# Mutational analysis of a nanobody designed against a cupin domain-containing protein

Target, a cupin domain-containing protein from the Terrabacteria group: MRIYNNRNTHLFCGHWNGSPVEIGEAFLTEVSQTEVRHKHPYHEYYVVLEGEAELELEGQRVPLKAGSVVMVEPGEWHEVVAISAQGARWVIIKERSEPNSKIIQD

Starting nanobody (numbered sequentially along the chain): QVQLVQSGGGLVQAGGSLRLSCAASVRISDLFSMGWYRQAPGKQRELVADIFDDGDTQYADSGKGRFTISRDNAKNTVYLQMNRLKPEDTAVYYCHALIPSPGATDAWGQGTQVTVSS

The predicted pose of the binder on its target:
Amino acid sequence: MRIYNNRNTHLFCGHWNGSPVEIGEAFLTEVSQTEVRHKHPYHEYYVVLEGEAELELEGQRVPLKAGSVVMVEPGEWHEVVAISAQGARWVIIKERSEPNSKIIQD
Amino acid sequence: QVQLVQSGGGLVQAGGSLRLSCAASVRISDLFSMGWYRQAPGKQRELVADIFDDGDTQYADSGKGRFTISRDNAKNTVYLQMNRLKPEDTAVYYCHALIPSPGATDAWGQGTQVTVSS
């Protein structure tokens, strides 16, 4: 099983190693390290392990803190819009891993 | 955002060779992988070849033994050498990168047409 590891990001499974489900973990300190506003046709889950952040989900700001679990439904626009000064660490789970499934807002 | 700029491609006779290039706007050693997909008219986009951050490669069966992926980290560029080209290799070829972000993020090049005439 091929796993990507560096000091800030772990990509445990996805289309690159034959997994139908995508699972990764990251510790991030700046919004610029995250994806721009996007959507996809599958469920996605944020599981917050430490720190604080804010997710914008269909125009609503959803706070993320240690212990938070947030589900993004298929087709919902979302992006991380704030990360605490100490950073935040979370696991992202996507029910599908498809390399061309994301739609970015222009 | 990571930008991928492709060059190469074009029209070639069956049995010929082409080399595709893809330059990244970031250090490719910071990406999990780079590679190539292709899409023929009316077909789904399919993997051709990947090269991973540790230098390991994987190839789709359709090009195995004829195609070679390589990289030049100093130029932030990945290459696909395609030999003994067949008409069935005709497709738009897309450079792809897997970016380490929360989860994974895919980046795509603009695409380049490869046409193999009989």

All structures and effects described here were computed, so each outcome reflects a prediction and not an assay.

1. The first variant applied F52->T to the starting design, the initial template. F52, in CDR2, had packed against target R2. Carrying this mutation, the binder was predicted to interact more weakly than the template. No reliable binding pose emerged, perhaps because threonine is too short to cover the arginine side chain as the ring did.

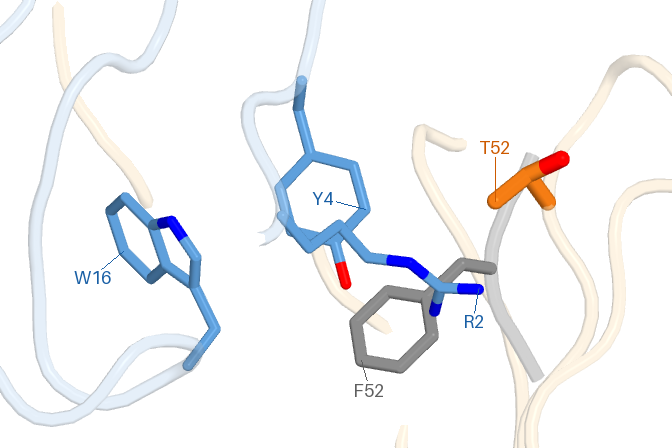
F52->T near target R2, Y4 and W16, with the old side chain in gray, the new one in orange and target residues in blue. These views use one predicted model apiece and draw its polar contacts as dashes; only those that persist from model to model count as bonds in the text.

2. Q58->Y was combined with D106->E. Q58 in CDR2 had grazed target W16, while D106 in CDR3 had hydrogen-bonded to target H15 and rested on P99. Against the template, the pair was computed to be worse. The complex could not be modelled with confidence, and this variant did not separate the two mutations.

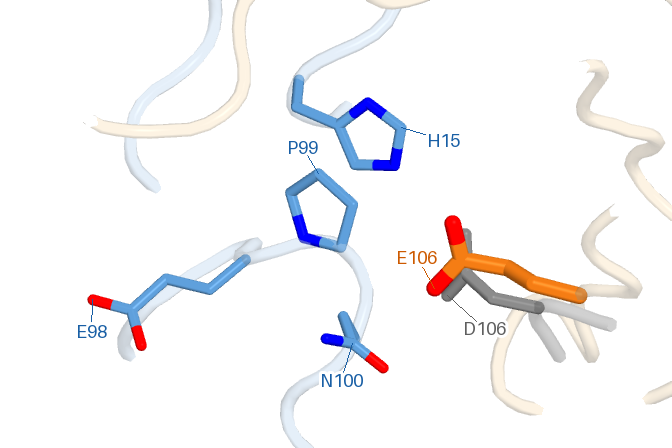
D106->E near target H15, E98, P99 and N100.

3. S101->G removed a CDR3 side chain that had lightly touched target T9, L11, Q33 and E35. Under this mutation, predicted affinity held about steady, and the template was kept. Glycine made only marginal contact with target T9, L11 and A26, suggesting that the serine had contributed little in this background.

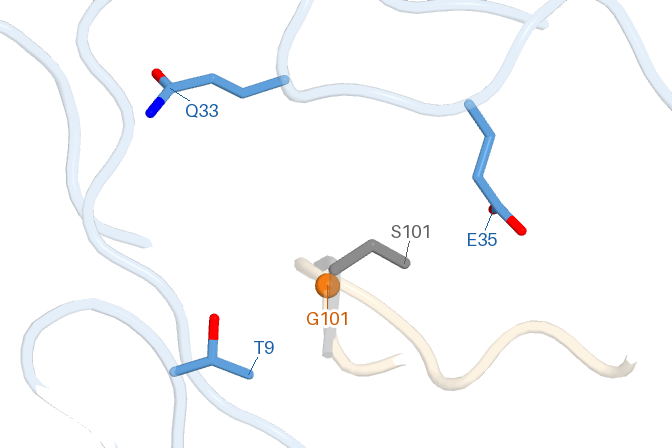
S101->G near target T9, Q33 and E35.

4. P100->L and P102->S replaced both CDR3 prolines. P100 had lain against target Y4, and P102 against target L28, T34 and W90. In comparison to the template, the binder showed a predicted loss of affinity. Its placement was uncertain. The loop may have lost useful rigidity, or serine may have suited the largely nonpolar patch poorly.

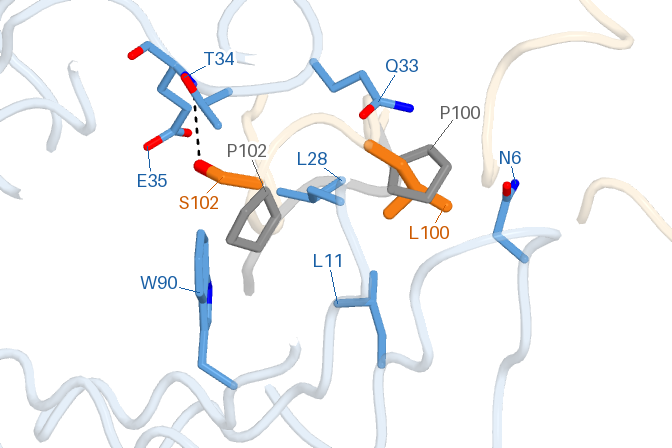
P100->L and P102->S with target residues including L11, L28, T34 and W90.

5. P100->F was paired with T105->G, exchanging the proline on target Y4 and the threonine that had hydrogen-bonded to target E35. With both mutations, the modelled interaction was weaker than the template's. No dependable pose was found. Either the bulkier ring or the loss of the side chain facing E35 could have been responsible.

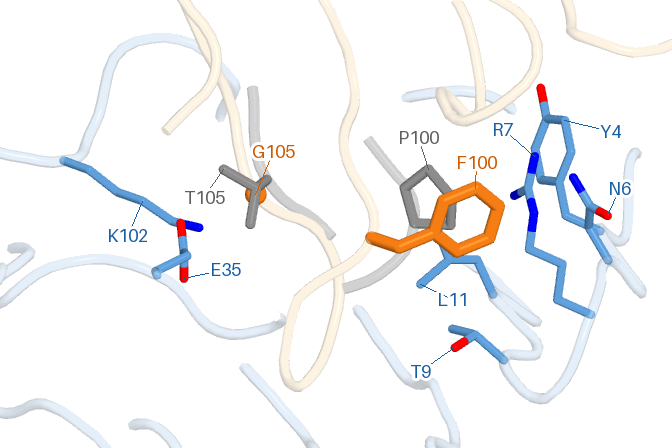
P100->F and T105->G with target residues including Y4, T9, L11 and E35.

6. F32->L altered a CDR1 residue that had packed against target R2, I3, Y4, L11 and W16. The prediction placed this variant below the template. Its binding mode was unresolved. Leucine is hydrophobic too, but probably could not span this broad surface as a flat ring did.

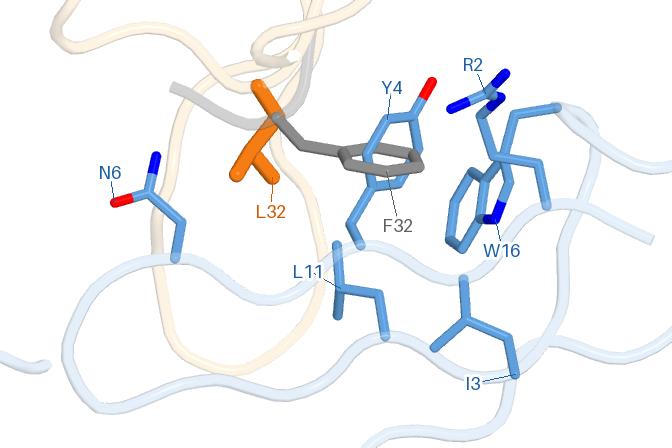
F32->L with target residues including I3, Y4, L11 and W16.

7. D56->Y replaced a CDR2 aspartate that had lain against target R2 and formed a salt bridge with it. Under this mutation, computed affinity went down. The model offered no trustworthy arrangement of the chains. Although tyrosine can stack on arginine, that apparently did not make up for the lost charge pairing.

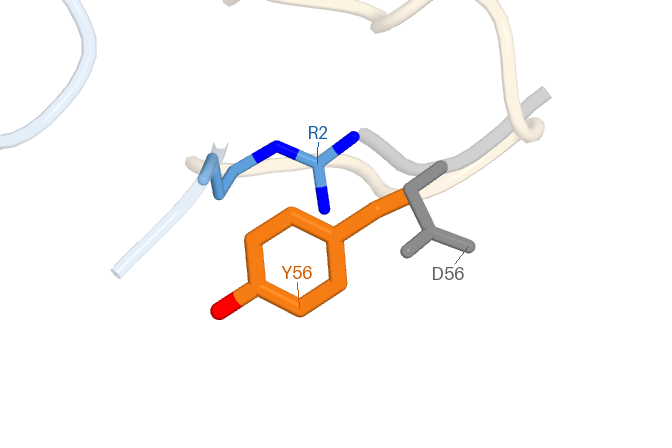
D56->Y beside target R2.

8. G103->Y added a side chain at a CDR3 position that had only brushed target L11, E22 and I92. Relative to the template, the binder was predicted to lose affinity. It could not be docked convincingly, possibly because a large, rigid ring did not fit the available space.

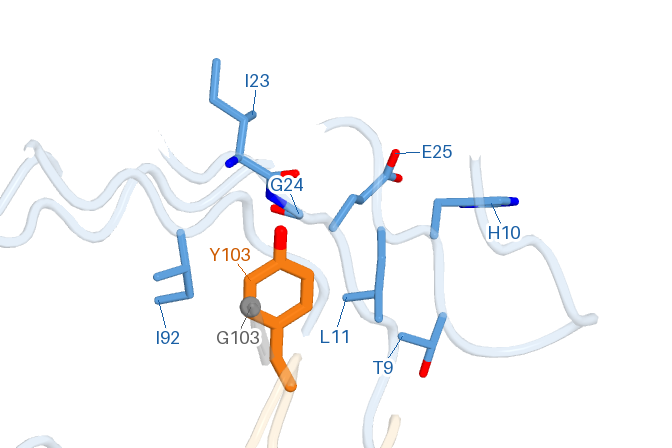
G103->Y, laid onto the template's pose, with target residues including L11, G24, E25 and I92.

9. F32->I put a branched aliphatic residue in place of the ring on target R2, I3, Y4, L11 and W16. Carrying it, the binder was expected to form a weaker interaction than the template. The pose was again uncertain. Together with the leucine variant, this suggested that hydrophobicity alone was insufficient here.

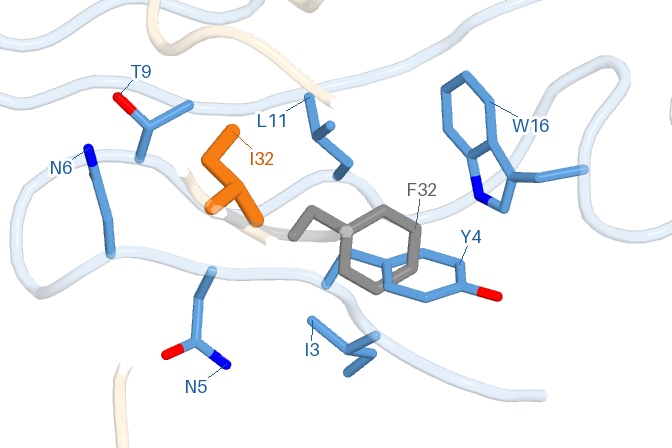
F32->I with target residues including I3, Y4, L11 and W16.

10. D106->P exchanged the aspartate that had contacted target H15 and P99. Set against the template, the variant fared worse in the prediction. No credible complex was obtained. Proline removes the carboxylate and restricts the backbone, and either effect may have disturbed the end of CDR3.

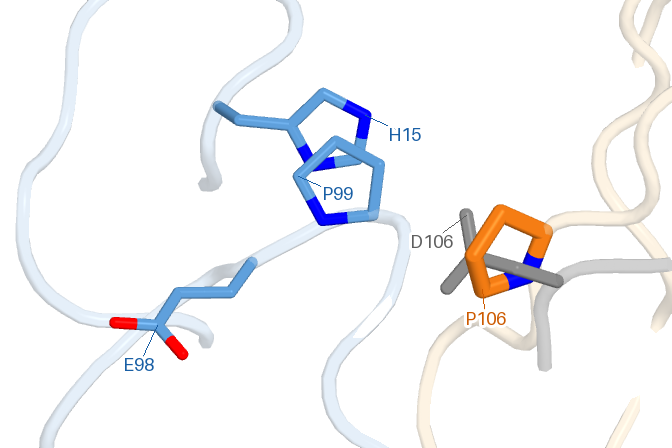
D106->P near target H15, E98 and P99.

11. F32->T introduced a small polar residue where phenylalanine had covered target R2, I3, Y4, L11 and W16. Modelled affinity fell with this mutation. The binder had no well-defined position, consistent with this surface needing a large aromatic partner.

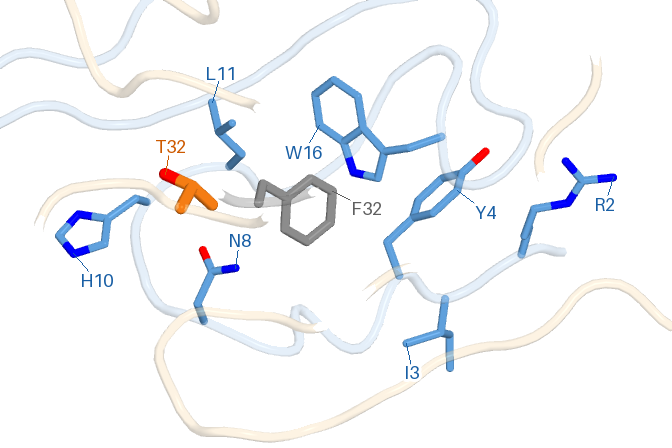
F32->T with target residues including R2, Y4, L11 and W16.

12. D54->N neutralized another CDR2 aspartate that had formed a salt bridge with target R2. Compared with the template, the binder showed a drop in predicted affinity. Its pose could not be established. Since asparagine is nearly the same size, charge was the likely cause.

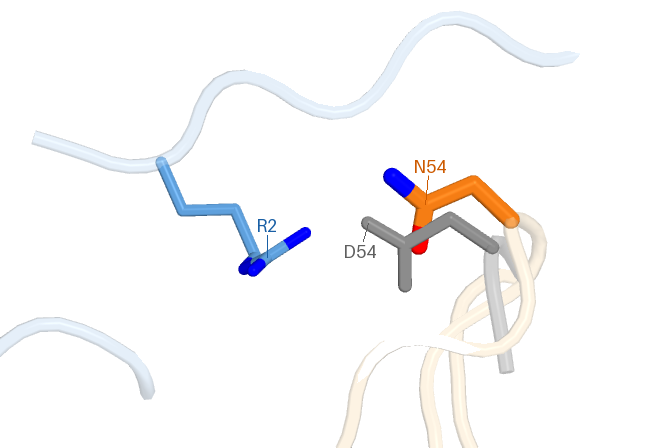
D54->N beside target R2.

13. T105->I replaced the threonine hydrogen-bonded to target E35 with a nonpolar residue, also β-branched. Carrying this mutation, the binder was predicted to interact more strongly, and the variant became the template. I105 packed against E35. Binder S101 gained a hydrogen bond to the backbone of target Q33, and binder P102 reached target E25. The salt bridge from binder D54 to target R2 was lost, as was the bond from the binder's A104 backbone to target K94. Closer seating of CDR3 may have outweighed these losses.

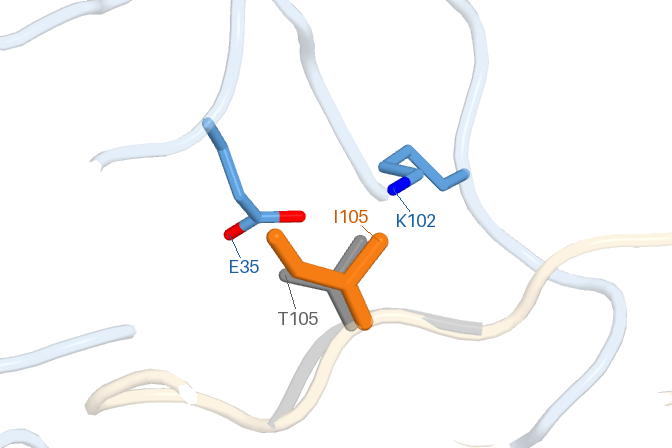
T105->I near target E35 and K102.

14. D106->E, now alone and on the I105 template, lengthened the acidic residue touching target H15 and P99. It was computed to be better than the template and was carried forward. Glutamate kept those contacts, while binder F52 gained packing on target W16 and binder D54 regained its salt bridge with target R2. The extra reach may have let the binder settle more favorably. The result also cast suspicion on Q58->Y in variant 2, although the backgrounds differed.

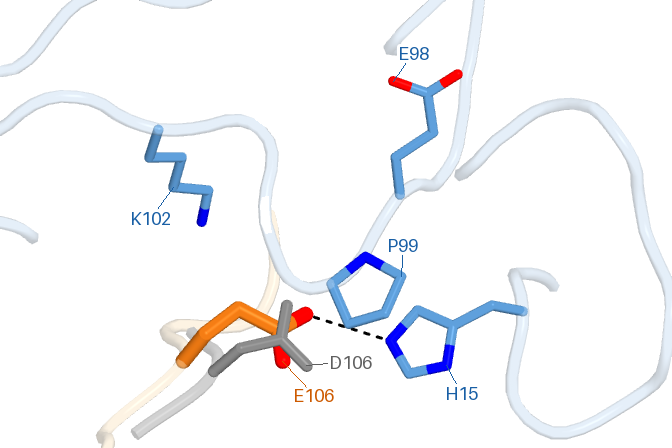
D106->E near target H15, E98, P99 and K102.

15. D56->S was combined with P100->I. D56 had paired with target R2, and P100 now lay against both Y4 and T9 of the target. Under these mutations, predicted affinity went down sharply. No reliable pose remained. Losing either the charge or the proline's constraint could account for this, as earlier variants altering each position had also fared worse.

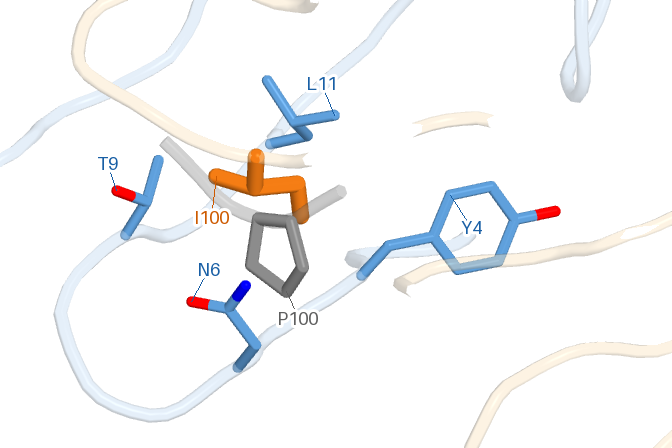
P100->I near target Y4, N6, T9 and L11.

16. D30->R reversed the charge of a CDR1 residue that had made only glancing contact with target Y4. In comparison to the template, the binder showed a large predicted loss of affinity. The complex was poorly defined, and the aspartate's slight contact did not explain so large an effect.

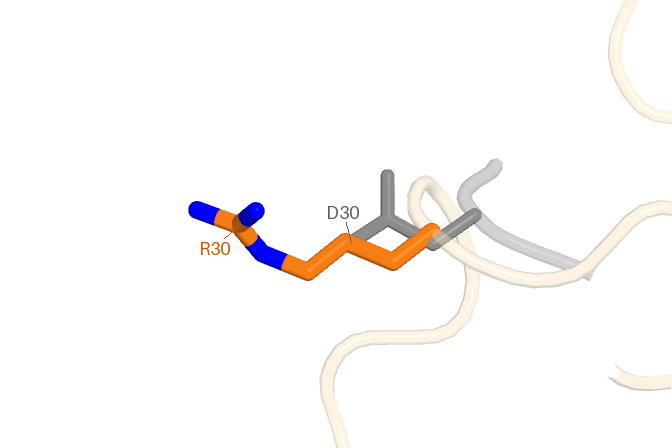
D30->R, with no target residue close enough to be drawn.

17. P102->V and G103->E changed neighboring CDR3 positions. P102 had packed on target E25, A26, L28, W90 and I92, and G103 had skimmed target E22, E35, I92 and K94. With this pair, the modelled interaction was stronger, and the variant became the template. V102 kept the proline's contacts and added target V91. E103 packed on target I92 and K94 and formed salt bridges with target K94 and K102, despite lying near the like-charged target E44. Binder E106 traded its bond to target H15 for one to the backbone of N100, while binder P100 and A104 lost packing on target T9 and L11, respectively. Both charge pairing and fuller nonpolar packing plausibly helped, but neither mutation was tested alone.

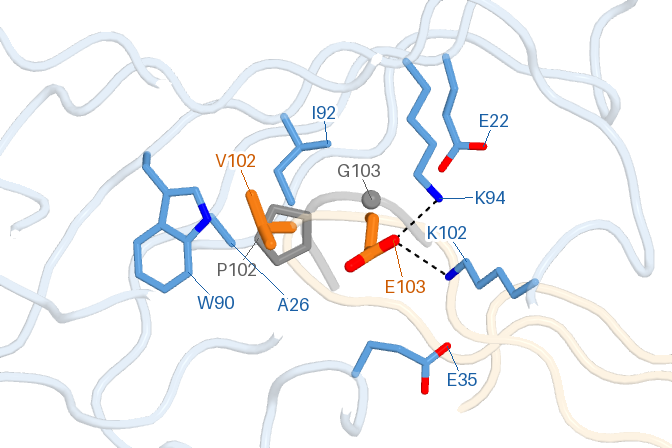
P102->V and G103->E with target residues including A26, W90, I92, K94 and K102.

18. D30->P was paired with E103->N. D30 had grazed target Y4, and E103 had bridged target K94 and K102. The prediction ranked this variant below the template, which was retained. P30 still only brushed Y4. N103 kept the packing on target I92 and K94 and hydrogen-bonded to target E35, and binder V102 gained a backbone hydrogen bond with target E25, but the lysine salt bridges were gone. Their loss was a likely cause, although the proline may have contributed.

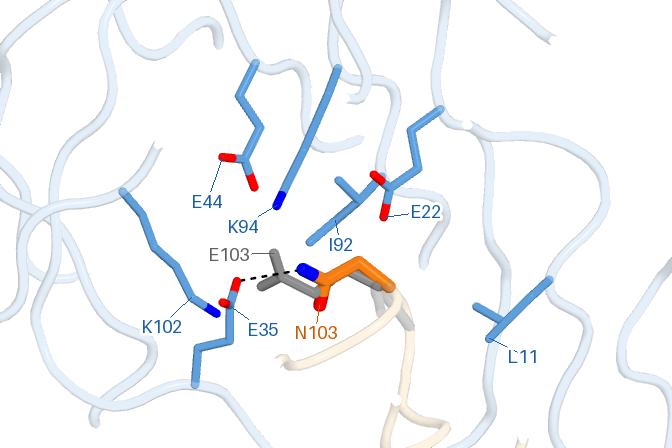
E103->N with target residues including E35, E44, I92, K94 and K102.

The best design overall was variant 17, carrying P102->V, G103->E, T105->I and D106->E. It had a confidently modelled interface and was predicted to bind far better than the starting nanobody.

Final sequence: QVQLVQSGGGLVQAGGSLRLSCAASVRISDLFSMGWYRQAPGKQRELVADIFDDGDTQYADSGKGRFTISRDNAKNTVYLQMNRLKPEDTAVYYCHALIPSVEAIEAWGQGTQVTVSS

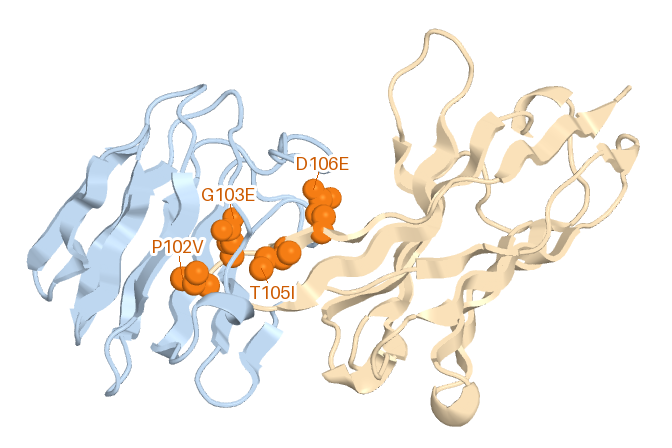
The final complex, with the target in pale blue, the binder in pale orange and side chains that differ from the start as orange spheres.

For this target, the predictions favored an aromatic residue at binder position 32, covering target I3, Y4, L11 and W16. Around target R2 they favored the ring of F52 and the acidic D56 and D54, although the D54 salt bridge was absent from the final model. In CDR3, they favored a nonpolar I105 against target T34 and E35, and a glutamate at 106 beside target P99 and N100, where framework W108 also packed. They also favored, as a pair, a compact hydrophobic residue at 102 on the target's L28, W90 and I92 patch and an acidic residue at 103 reaching target K94 and K102.

The predictions argued against smaller, nonaromatic residues at binder positions 32 and 52, removal of the CDR2 negative charges, tyrosine at 103, proline at 106 and arginine at 30. They also leaned toward keeping P100 on target Y4, though it was only ever replaced alongside another mutation.